Nanobody designs against a bacterial polyhydroxyalkanoic acid synthase

The target, polyhydroxyalkanoic acid synthase or possibly one domain of it: MHIQVPYKHSKDKLDAYNKTKSIITSDYFNQWDVEVEIECAEEHPRIIVQGSGFRLQVNFEETSCEAYLELGLKYKLFQGIIEKKITNELSRKL

The starting nanobody, numbered sequentially along its chain: QVQLQESGGGLVQAGGSLRLSCAASGSTSSLRIYGWYRQAPGKQRELVAVIFGTIKQYADSVKGRFTISRDNAKNTVYLQMDSLRPEDTAVYYCNAATVRLSPEDYWGQGTQVTVSS

This is the structural model for those sequences.
Amino acid sequence: MHIQVPYKHSKDKLDAYNKTKSIITSDYFNQWDVEVEIECAEEHPRIIVQGSGFRLQVNFEETSCEAYLELGLKYKLFQGIIEKKITNELSRKL
Amino acid sequence: QVQLQESGGGLVQAGGSLRLSCAASGSTSSLRIYGWYRQAPGKQRELVAVIFGTIKQYADSVKGRFTISRDNAKNTVYLQMDSLRPEDTAVYYCNAATVRLSPEDYWGQGTQVTVSS
Repeated sequence: MHIQVPYKHSKDKLDAYNKTKSIITSDYFNQWDVEVEIECAEEHPRIIVQGSGFRLQVNFEETSCEAYLELGLKYKLFQGIIEKKITNELSRKL
Repeated sequence: QVQLQESGGGLVQAGGSLRLSCAASGSTSSLRIYGWYRQAPGKQRELVAVIFGTIKQYADSVKGRFTISRDNAKNTVYLQMDSLRPEDTAVYYCNAATVRLSPEDYWGQGTQVTVSS
């Protein structure tokens, strides 16, 4: 699943990356008891969230943030809800 | 360390109803996501209904006819199946899992549901 979010409130890709990095934390996922590993790579810039049965990769391009979501079988039916939540969160902040 | 036991399957006429139960026992406090899957002869197992916390989702083929629910006090998950059709005939499996990086994922033995026309 691919989500594109054009920047509205970010000066550039690094600004969008830093805003997203401050939101996407282990504490954010702990509210649902969901355990994740988060890799933040400023040099791209890119954020990768890896959980059991899902992977979210967010690439910060010049004018938009490009999110790629992979869902395992047990999360497959939640795809629409997750897509909407990611799109709304990123569109509001970036 | 977790065992799941399905019950409530059987033979029913088209248009009828069944309620499946899945009782969880053992070290259940970390289980977070529960699902019902089904597998018909010669087909792959498919996810039918899932519950995560209070959020419920259904396959399009059963939406409006099936209801998943959970009784936390009894550690039991239910699948209410109404308006049953012959194509709902399958072995139904309960699944429960943690949402941790090293997940625990448990399956029941399955219960047969047969819907006759």

All structures and effects on binding here are computed rather than measured, and reflect how a structure prediction model judges the interface.

What happens when the binder takes p.Phe52Val in CDR2 with p.Arg100Asn, p.Leu101Gly and p.Pro103Tyr in CDR3? Phe52 lies against target Val34 and Phe78, Arg100 against target Glu35, and Pro103 against target Ser52. Leu101 hydrogen-bonds to target Glu35 through its backbone and touches Glu35, Val36, Glu37 and Gly51. By the model, this design is far less likely to bind than the start, which remains the incumbent, or best so far. No reliable pose emerges, perhaps because shrinking Phe52 and Leu101 removes too much hydrophobic surface.

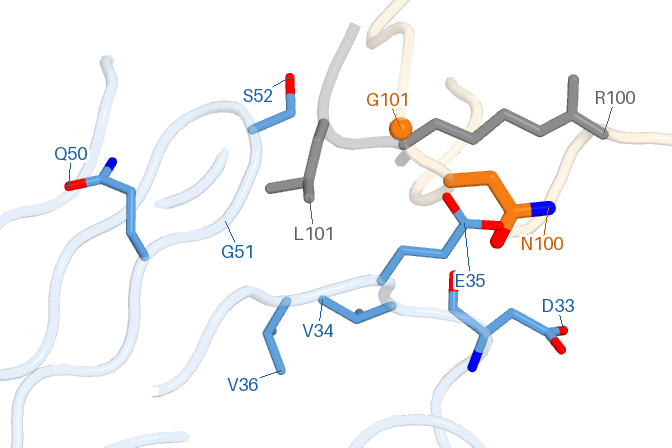
Swaps p.Leu101Gly and p.Arg100Asn near target Glu35, Val36 and Gly51, with old side chains gray, new ones orange and target residues blue. Each close-up shows one of several predicted models, with close polar atoms joined by dashes; the discussion ignores those that don't recur across predictions.

How do p.Thr98Ser and p.Val99Gly affect CDR3? Thr98 only grazes target Lys74, while Val99 rests on target Val34 and forms a backbone-to-backbone hydrogen bond with target Glu35. The model finds this design more likely to bind, and both swaps enter the incumbent. Gly99 gives up the Val34 contact but keeps the hydrogen bond, and Ser98 gains a backbone hydrogen bond to Lys74. Removing two branched side chains may let the loop settle closer to the target.

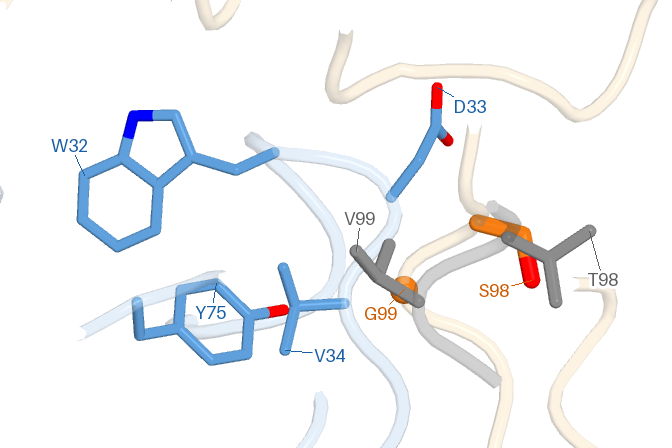
Swaps p.Val99Gly and p.Thr98Ser near target Asp33, Val34 and Tyr75.

What about p.Phe52Arg with p.Gly99Met? In the incumbent, Phe52 touches target Val34, Tyr75 and Phe78, and Gly99 bonds to the backbone of target Glu35. Binding is far less likely by the model, so neither swap stays. Arg52 keeps Phe78 and hydrogen-bonds to the backbone of target Trp32, while Met99 keeps the Glu35 bond and takes over Val34 and Tyr75. A charged, flexible side chain probably suits this hydrophobic patch less well than one ring spanning it.

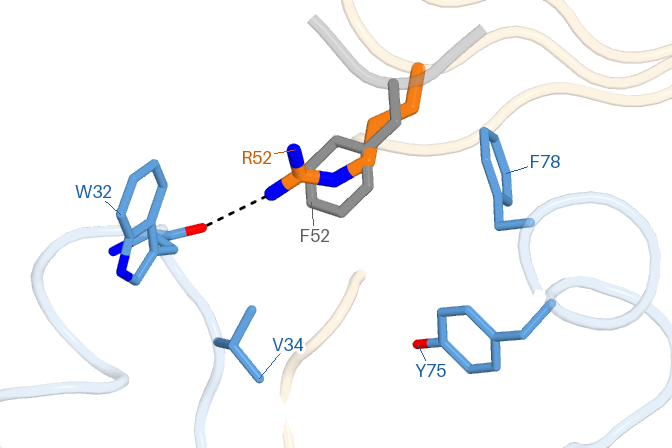
Swap p.Phe52Arg among target Trp32, Val34, Tyr75 and Phe78.

How does the binder fare with p.Phe52Ser, p.Ile55Asn, p.Ser98Met and p.Arg100Pro? Phe52 and Ile55 both cover target Phe78, Ser98 bonds to target Lys74, and Arg100 leans on target Glu35. The design is far less likely to bind, by the model, and is dropped. It cannot be placed with confidence. Polar replacements may leave Phe78 poorly covered, and proline could distort CDR3 where its backbone meets the target.

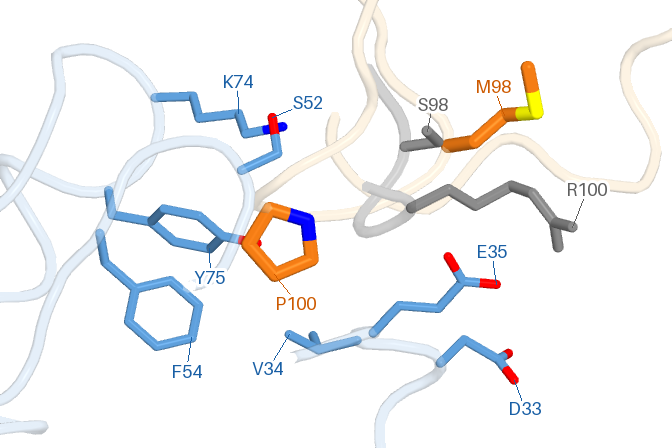
Swaps p.Arg100Pro and p.Ser98Met overlaid on the earlier pose, near target Glu35, Lys74 and Tyr75.

What follows from p.Arg32Tyr in CDR1 with p.Arg100Gln? Arg32 forms a salt bridge with target Asp33, and Arg100 lies along target Glu35. The model rates binding far less likely, and both arginines stay. The design has no dependable pose. Both swaps remove positive charge facing an acidic loop, a plausible cause, although only Arg32 made an actual salt bridge.

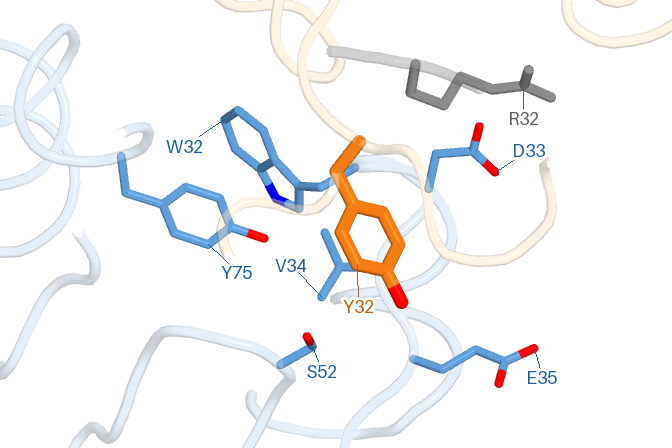
Swap p.Arg32Tyr near target Trp32, Asp33 and Glu35.

What do p.Gln57Ser in CDR2 and p.Ser98His do? Gln57 reaches target Leu77, Phe78 and Ile81, and Ser98 has its backbone bond to target Lys74. By the model this design is less likely to bind, so the incumbent holds. Ser57 keeps Leu77 and Phe78 and bonds to the Leu77 backbone, but loses Ile81, and His98 makes no lasting contact. Binder Leu47 and Ala97 now touch Lys74, and binder Asp105 forms a salt bridge with it. These gains apparently do not make up for the losses.

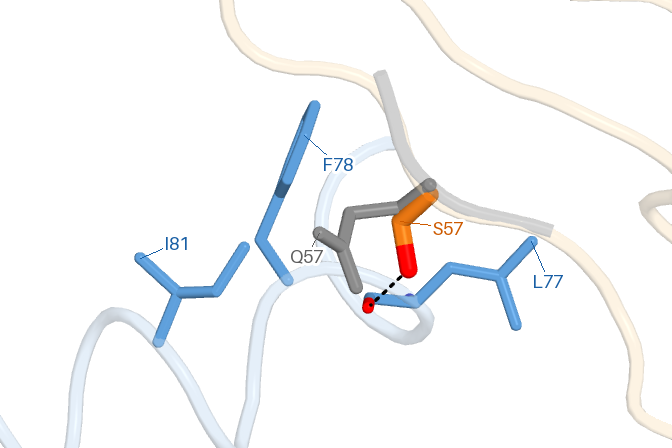
Swap p.Gln57Ser beside target Leu77, Phe78 and Ile81.

Where do p.Ser98Thr and p.Arg100Tyr lead? Ser98 bonds to target Lys74, and Arg100 touches target Glu35. The pair makes binding far less likely in the model and is discarded, with no trustworthy pose. The starting design bound in a defined pose with Thr98, so suspicion falls more on the neutral ring facing acidic Glu35, though neither swap is tested alone.

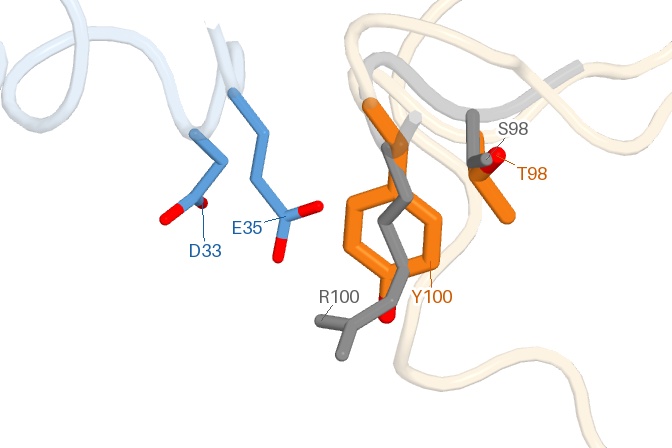
Swaps p.Arg100Tyr and p.Ser98Thr overlaid on the earlier pose, near target Asp33 and Glu35.

What is the effect of p.Ile33Leu in CDR1 with p.Phe52Pro? Ile33 sits against target Lys74 and Tyr75, and Phe52 against target Val34, Tyr75 and Phe78. The model judges the design far less likely to bind, and it is set aside. Its placement is uncertain. Leucine is a mild change, so proline seems the likelier cause, since it removes the aromatic ring and constrains the CDR2 backbone.

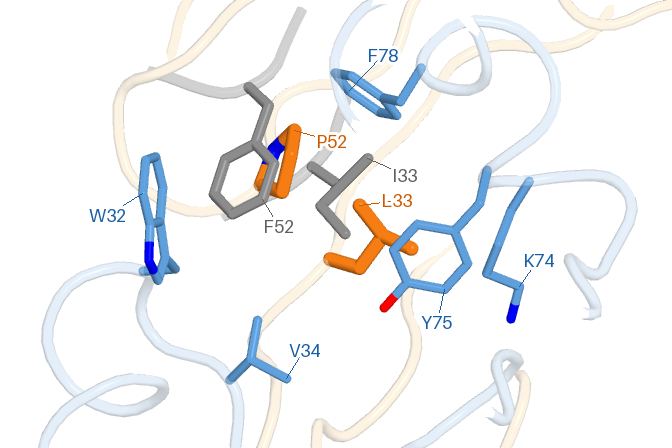
Swaps p.Phe52Pro and p.Ile33Leu near target Val34, Lys74, Tyr75 and Phe78.

What if CDR2 takes p.Val50Lys, p.Gly53Asn and p.Lys56Ala while CDR3 takes p.Pro103Gly? Val50 touches target Leu77 and Phe78, Pro103 touches target Ser52, and Gly53 and Lys56 have no stable contacts. This design is more likely to bind, by the model, and becomes the incumbent with all four swaps. Lys50 keeps both hydrophobic contacts and hydrogen-bonds to the backbone of target Leu73 and Lys74. Asn53 brushes target Trp32, Gly103 brushes target Ser52 and Lys74, and Ala56 stays clear. Binder Tyr37 loses target Leu73, and Phe52 loses target Val34. Lysine plausibly helps by laying its carbon chain on hydrophobic residues while its amine reaches backbone carbonyls, but the credit belongs to the group.

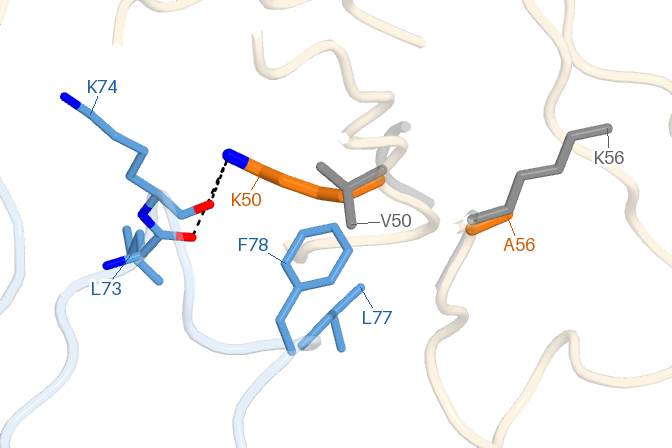
Swaps p.Val50Lys and p.Lys56Ala near target Leu73, Lys74, Leu77 and Phe78.

How does this incumbent respond to p.Arg32Tyr with p.Arg100Tyr? Arg32 still pairs with target Asp33, and Arg100 still rests on target Glu35. Binding becomes far less likely, according to the model, and the arginines are retained. No convincing pose is found. Tyrosine offers bulk and a hydroxyl, but presumably cannot replace positive charge beside these carboxylates.

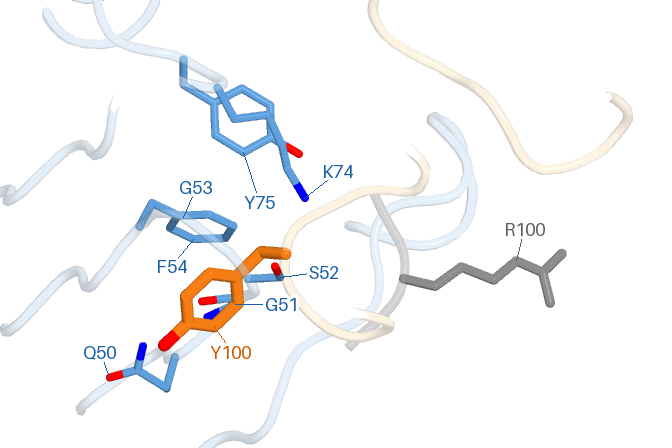
Swap p.Arg100Tyr overlaid on the earlier pose, near target Ser52, Phe54, Lys74 and Tyr75.

What comes of p.Ser29Ala in CDR1 with p.Lys50Arg? Ser29 just skims target Asp33, while Lys50 bonds to the backbone of target Leu73 and Lys74 and touches Leu77 and Phe78. By the model the design is far less likely to bind, so it goes no further. Its pose is unresolved. Arginine preserves the charge, but its broad tip may not fit where valine and lysine both do. An effect of Ala29 cannot be excluded.

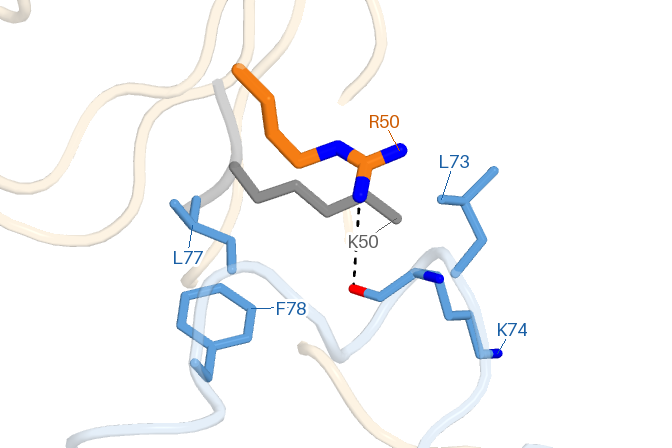
Swap p.Lys50Arg near target Leu73, Lys74, Leu77 and Phe78.

How do p.Ile33Tyr and p.Gly99Asn play out? Ile33 contacts target Lys74 and Tyr75, and Gly99 pairs with the backbone of target Glu35. The model considers binding far less likely, leaving the incumbent in place, and gives no firm pose. Tyrosine may crowd the Lys74 and Tyr75 surface. Valine and methionine at binder position 99 both kept the backbone bond, so a side chain there does not by itself prevent docking.

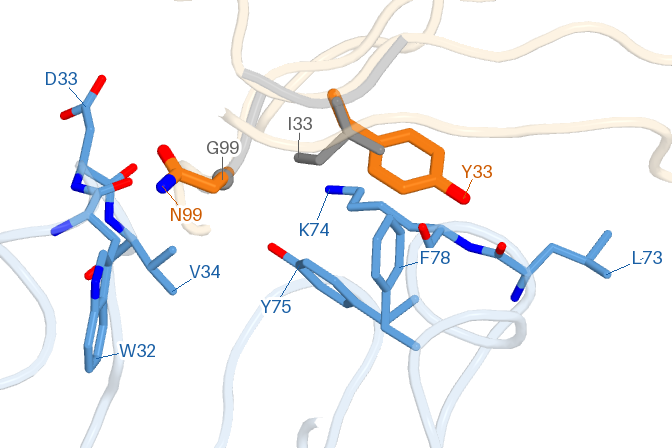
Swaps p.Gly99Asn and p.Ile33Tyr overlaid on the earlier pose, near target Val34, Lys74 and Tyr75.

What happens with p.Gln57Tyr and p.Leu101Tyr? Gln57 spans target Leu77, Phe78 and Ile81, while Leu101 bonds to target Glu35 and nestles against Val36, Glu37 and Gly51. This design is far less likely to bind in the model, and both swaps are rejected. It lacks a credible pose. Since glycine at binder position 101 also appeared in a losing design, that site may favor a medium-sized hydrophobic residue.

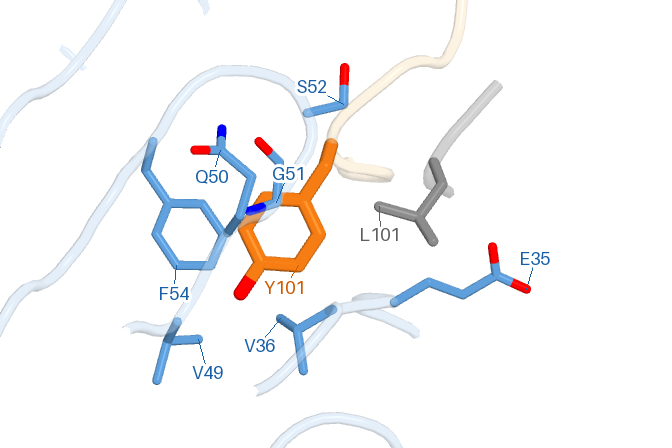
Swap p.Leu101Tyr overlaid on the earlier pose, near target Glu35, Val36, Gln50 and Gly51.

What about p.Tyr58His in CDR2 with p.Arg100Ser? Tyr58 only grazes target Leu77, and Arg100 lies on target Glu35. The model makes this design far less likely to bind, and the incumbent stands. No pose is reliable. Tyr58 contributes little directly, so losing the long, positive Arg100 is the simpler explanation.

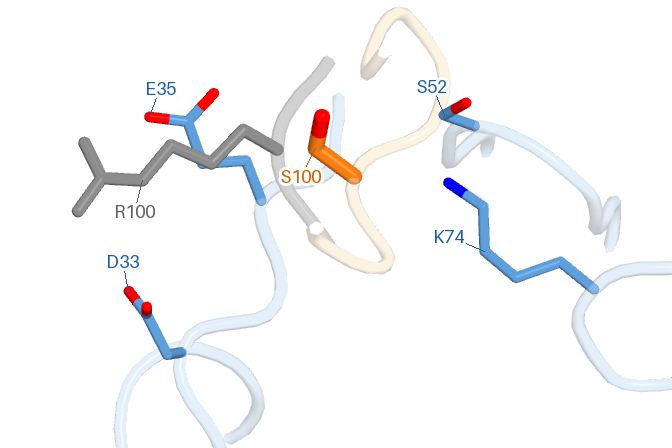
Swap p.Arg100Ser overlaid on the earlier pose, near target Asp33, Glu35 and Lys74.

What do p.Tyr34Val in CDR1 and p.Asp105Glu in CDR3 change? Neither old residue keeps a steady contact with the target. By the model, the design is far more likely to bind, and both swaps join the incumbent. Neither new residue holds a contact either, but framework Leu47 gains target Leu73 and Lys76, and Phe52 regains target Val34. The swaps may act indirectly by adjusting how the binder's loops sit, though the contacts do not explain so large a gain.

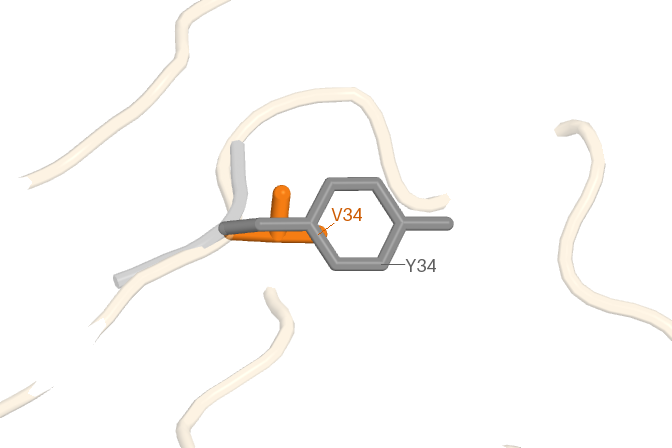
Swap p.Tyr34Val, with no target residue close enough to draw.

How does the binder take p.Ala59Ser in CDR2 with p.Gly103Phe? Ala59 lightly touches target Leu77, and Gly103 lightly touches target Ser52 and Lys74. Binding is far less likely, by the model, so neither is kept. The design finds no settled pose. A large ring may lack room at binder position 103, which also fits the earlier design with tyrosine there.

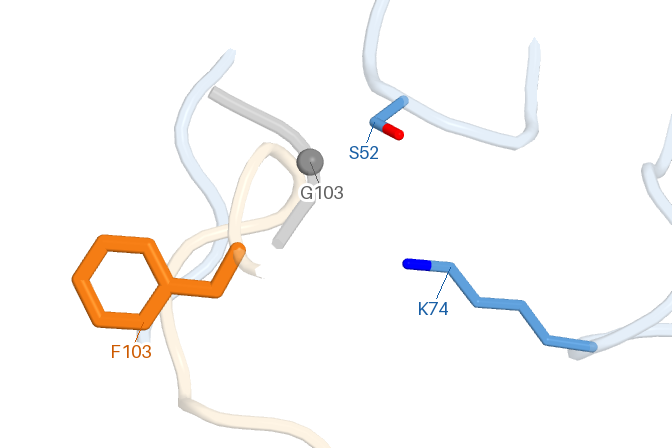
Swap p.Gly103Phe near target Ser52 and Lys74.

What results from p.Phe52Val, p.Ser98Tyr, p.Arg100His and p.Gly103Gln? Phe52 now touches target Trp32, Val34, Tyr75 and Phe78. Ser98 bonds to target Lys74, Arg100 meets target Glu35, and Gly103 skims target Ser52 and Lys74. The model finds the design far less likely to bind, and it is abandoned with no clear pose. Lost aromatic packing, lost charge and extra bulk in CDR3 could each contribute.

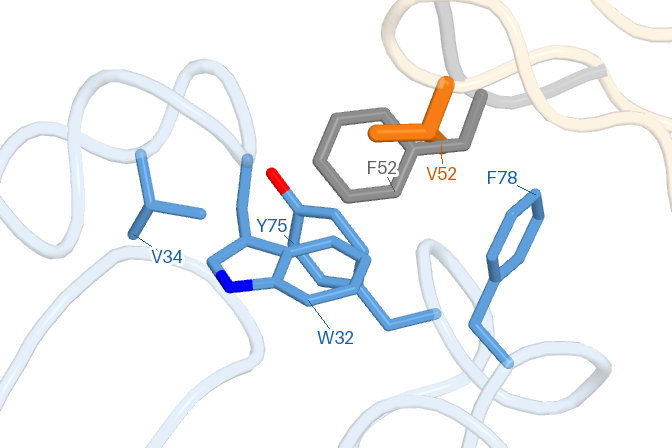
Swap p.Phe52Val among target Trp32, Val34, Tyr75 and Phe78.

What of p.Phe52Ile with p.Ala59Gly? Phe52 bridges target Trp32 and Val34 on one side and Tyr75 and Phe78 on the other, while Ala59 brushes target Leu77. By the model this design is far less likely to bind, and the incumbent remains. Ile52 keeps only Tyr75 and Phe78, and Gly59 still brushes Leu77. Binder Leu47 and Lys50 lose their links to target Leu73, though Lys50 gains packing against target Lys74. Binder Asn53 trades a bond to the target's Trp32 backbone for one to Asp33. Hydrophobicity alone seems insufficient at position 52 without the ring's reach.

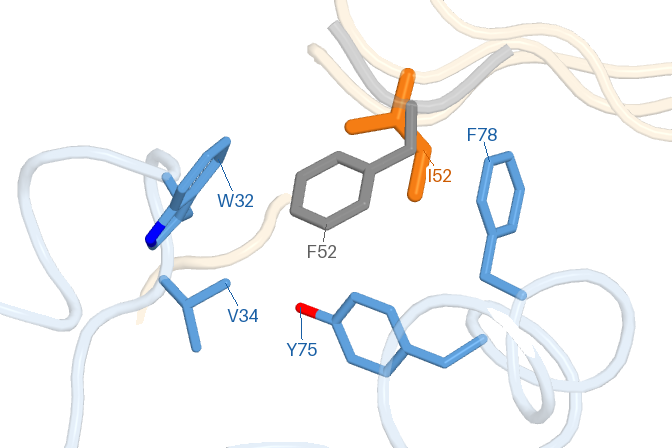
Swap p.Phe52Ile among target Trp32, Val34, Tyr75 and Phe78.

How do p.Ile55Ser and p.Gly103Pro fare? Ile55 covers target Phe78, and Gly103 sits lightly by target Ser52 and Lys74. The design is far less likely to bind, in the model's view, and is not adopted. Its pose is uncertain. Earlier incumbents tolerated Pro103, so uncovering Phe78 is the likelier cause, though the rigidity of proline may also matter here.

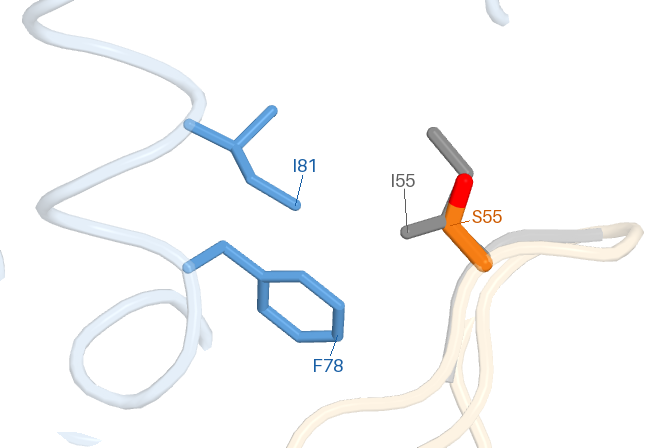
Swap p.Ile55Ser overlaid on the earlier pose, near target Phe78 and Ile81.

The best design overall carries p.Tyr34Val, p.Val50Lys, p.Gly53Asn, p.Lys56Ala, p.Thr98Ser, p.Val99Gly, p.Pro103Gly and p.Asp105Glu. By the model it is far more likely to bind than the start, and its interface is confidently predicted.

Its sequence is: QVQLQESGGGLVQAGGSLRLSCAASGSTSSLRIVGWYRQAPGKQRELVAKIFNTIAQYADSVKGRFTISRDNAKNTVYLQMDSLRPEDTAVYYCNAASGRLSGEEYWGQGTQVTVSS

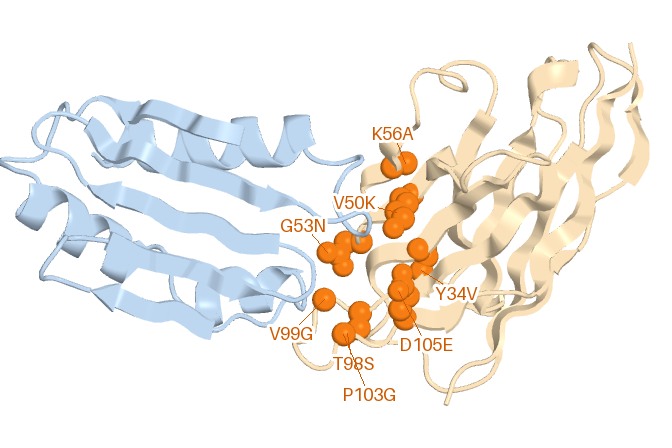
The whole final complex, with the target pale blue, the binder pale orange and side chains that differ from the start as orange spheres.

What does this target want from a binder? Every swap came with at least one other, so the preferences at single positions are inferences. The predictions favor gripping two target loops, Asp33 to Val36 and Leu73 to Phe78, with an aromatic Phe52 bridging them. On the second loop, they favor hydrophobic cover from binder Ile33, Leu47 and Ile55, a Gln57 long enough to reach nearby target Ile81, and a slender Lys50 that bonds to the backbone. On the acidic first loop, they favor binder Arg32 and Arg100 facing Asp33 and Glu35, with backbone hydrogen bonds from Gly99 and Leu101 and close packing by the leucine side chain. Small residues at binder positions 98, 99 and 103 are preferred, and the pair Val34 and Glu105 is worth keeping despite making no steady contact.

The predictions argue against replacing Phe52 or either of those arginines, putting polar residues at binder position 55 or arginine at 50, and adding bulky rings at 33, 57, 98, 101 or 103.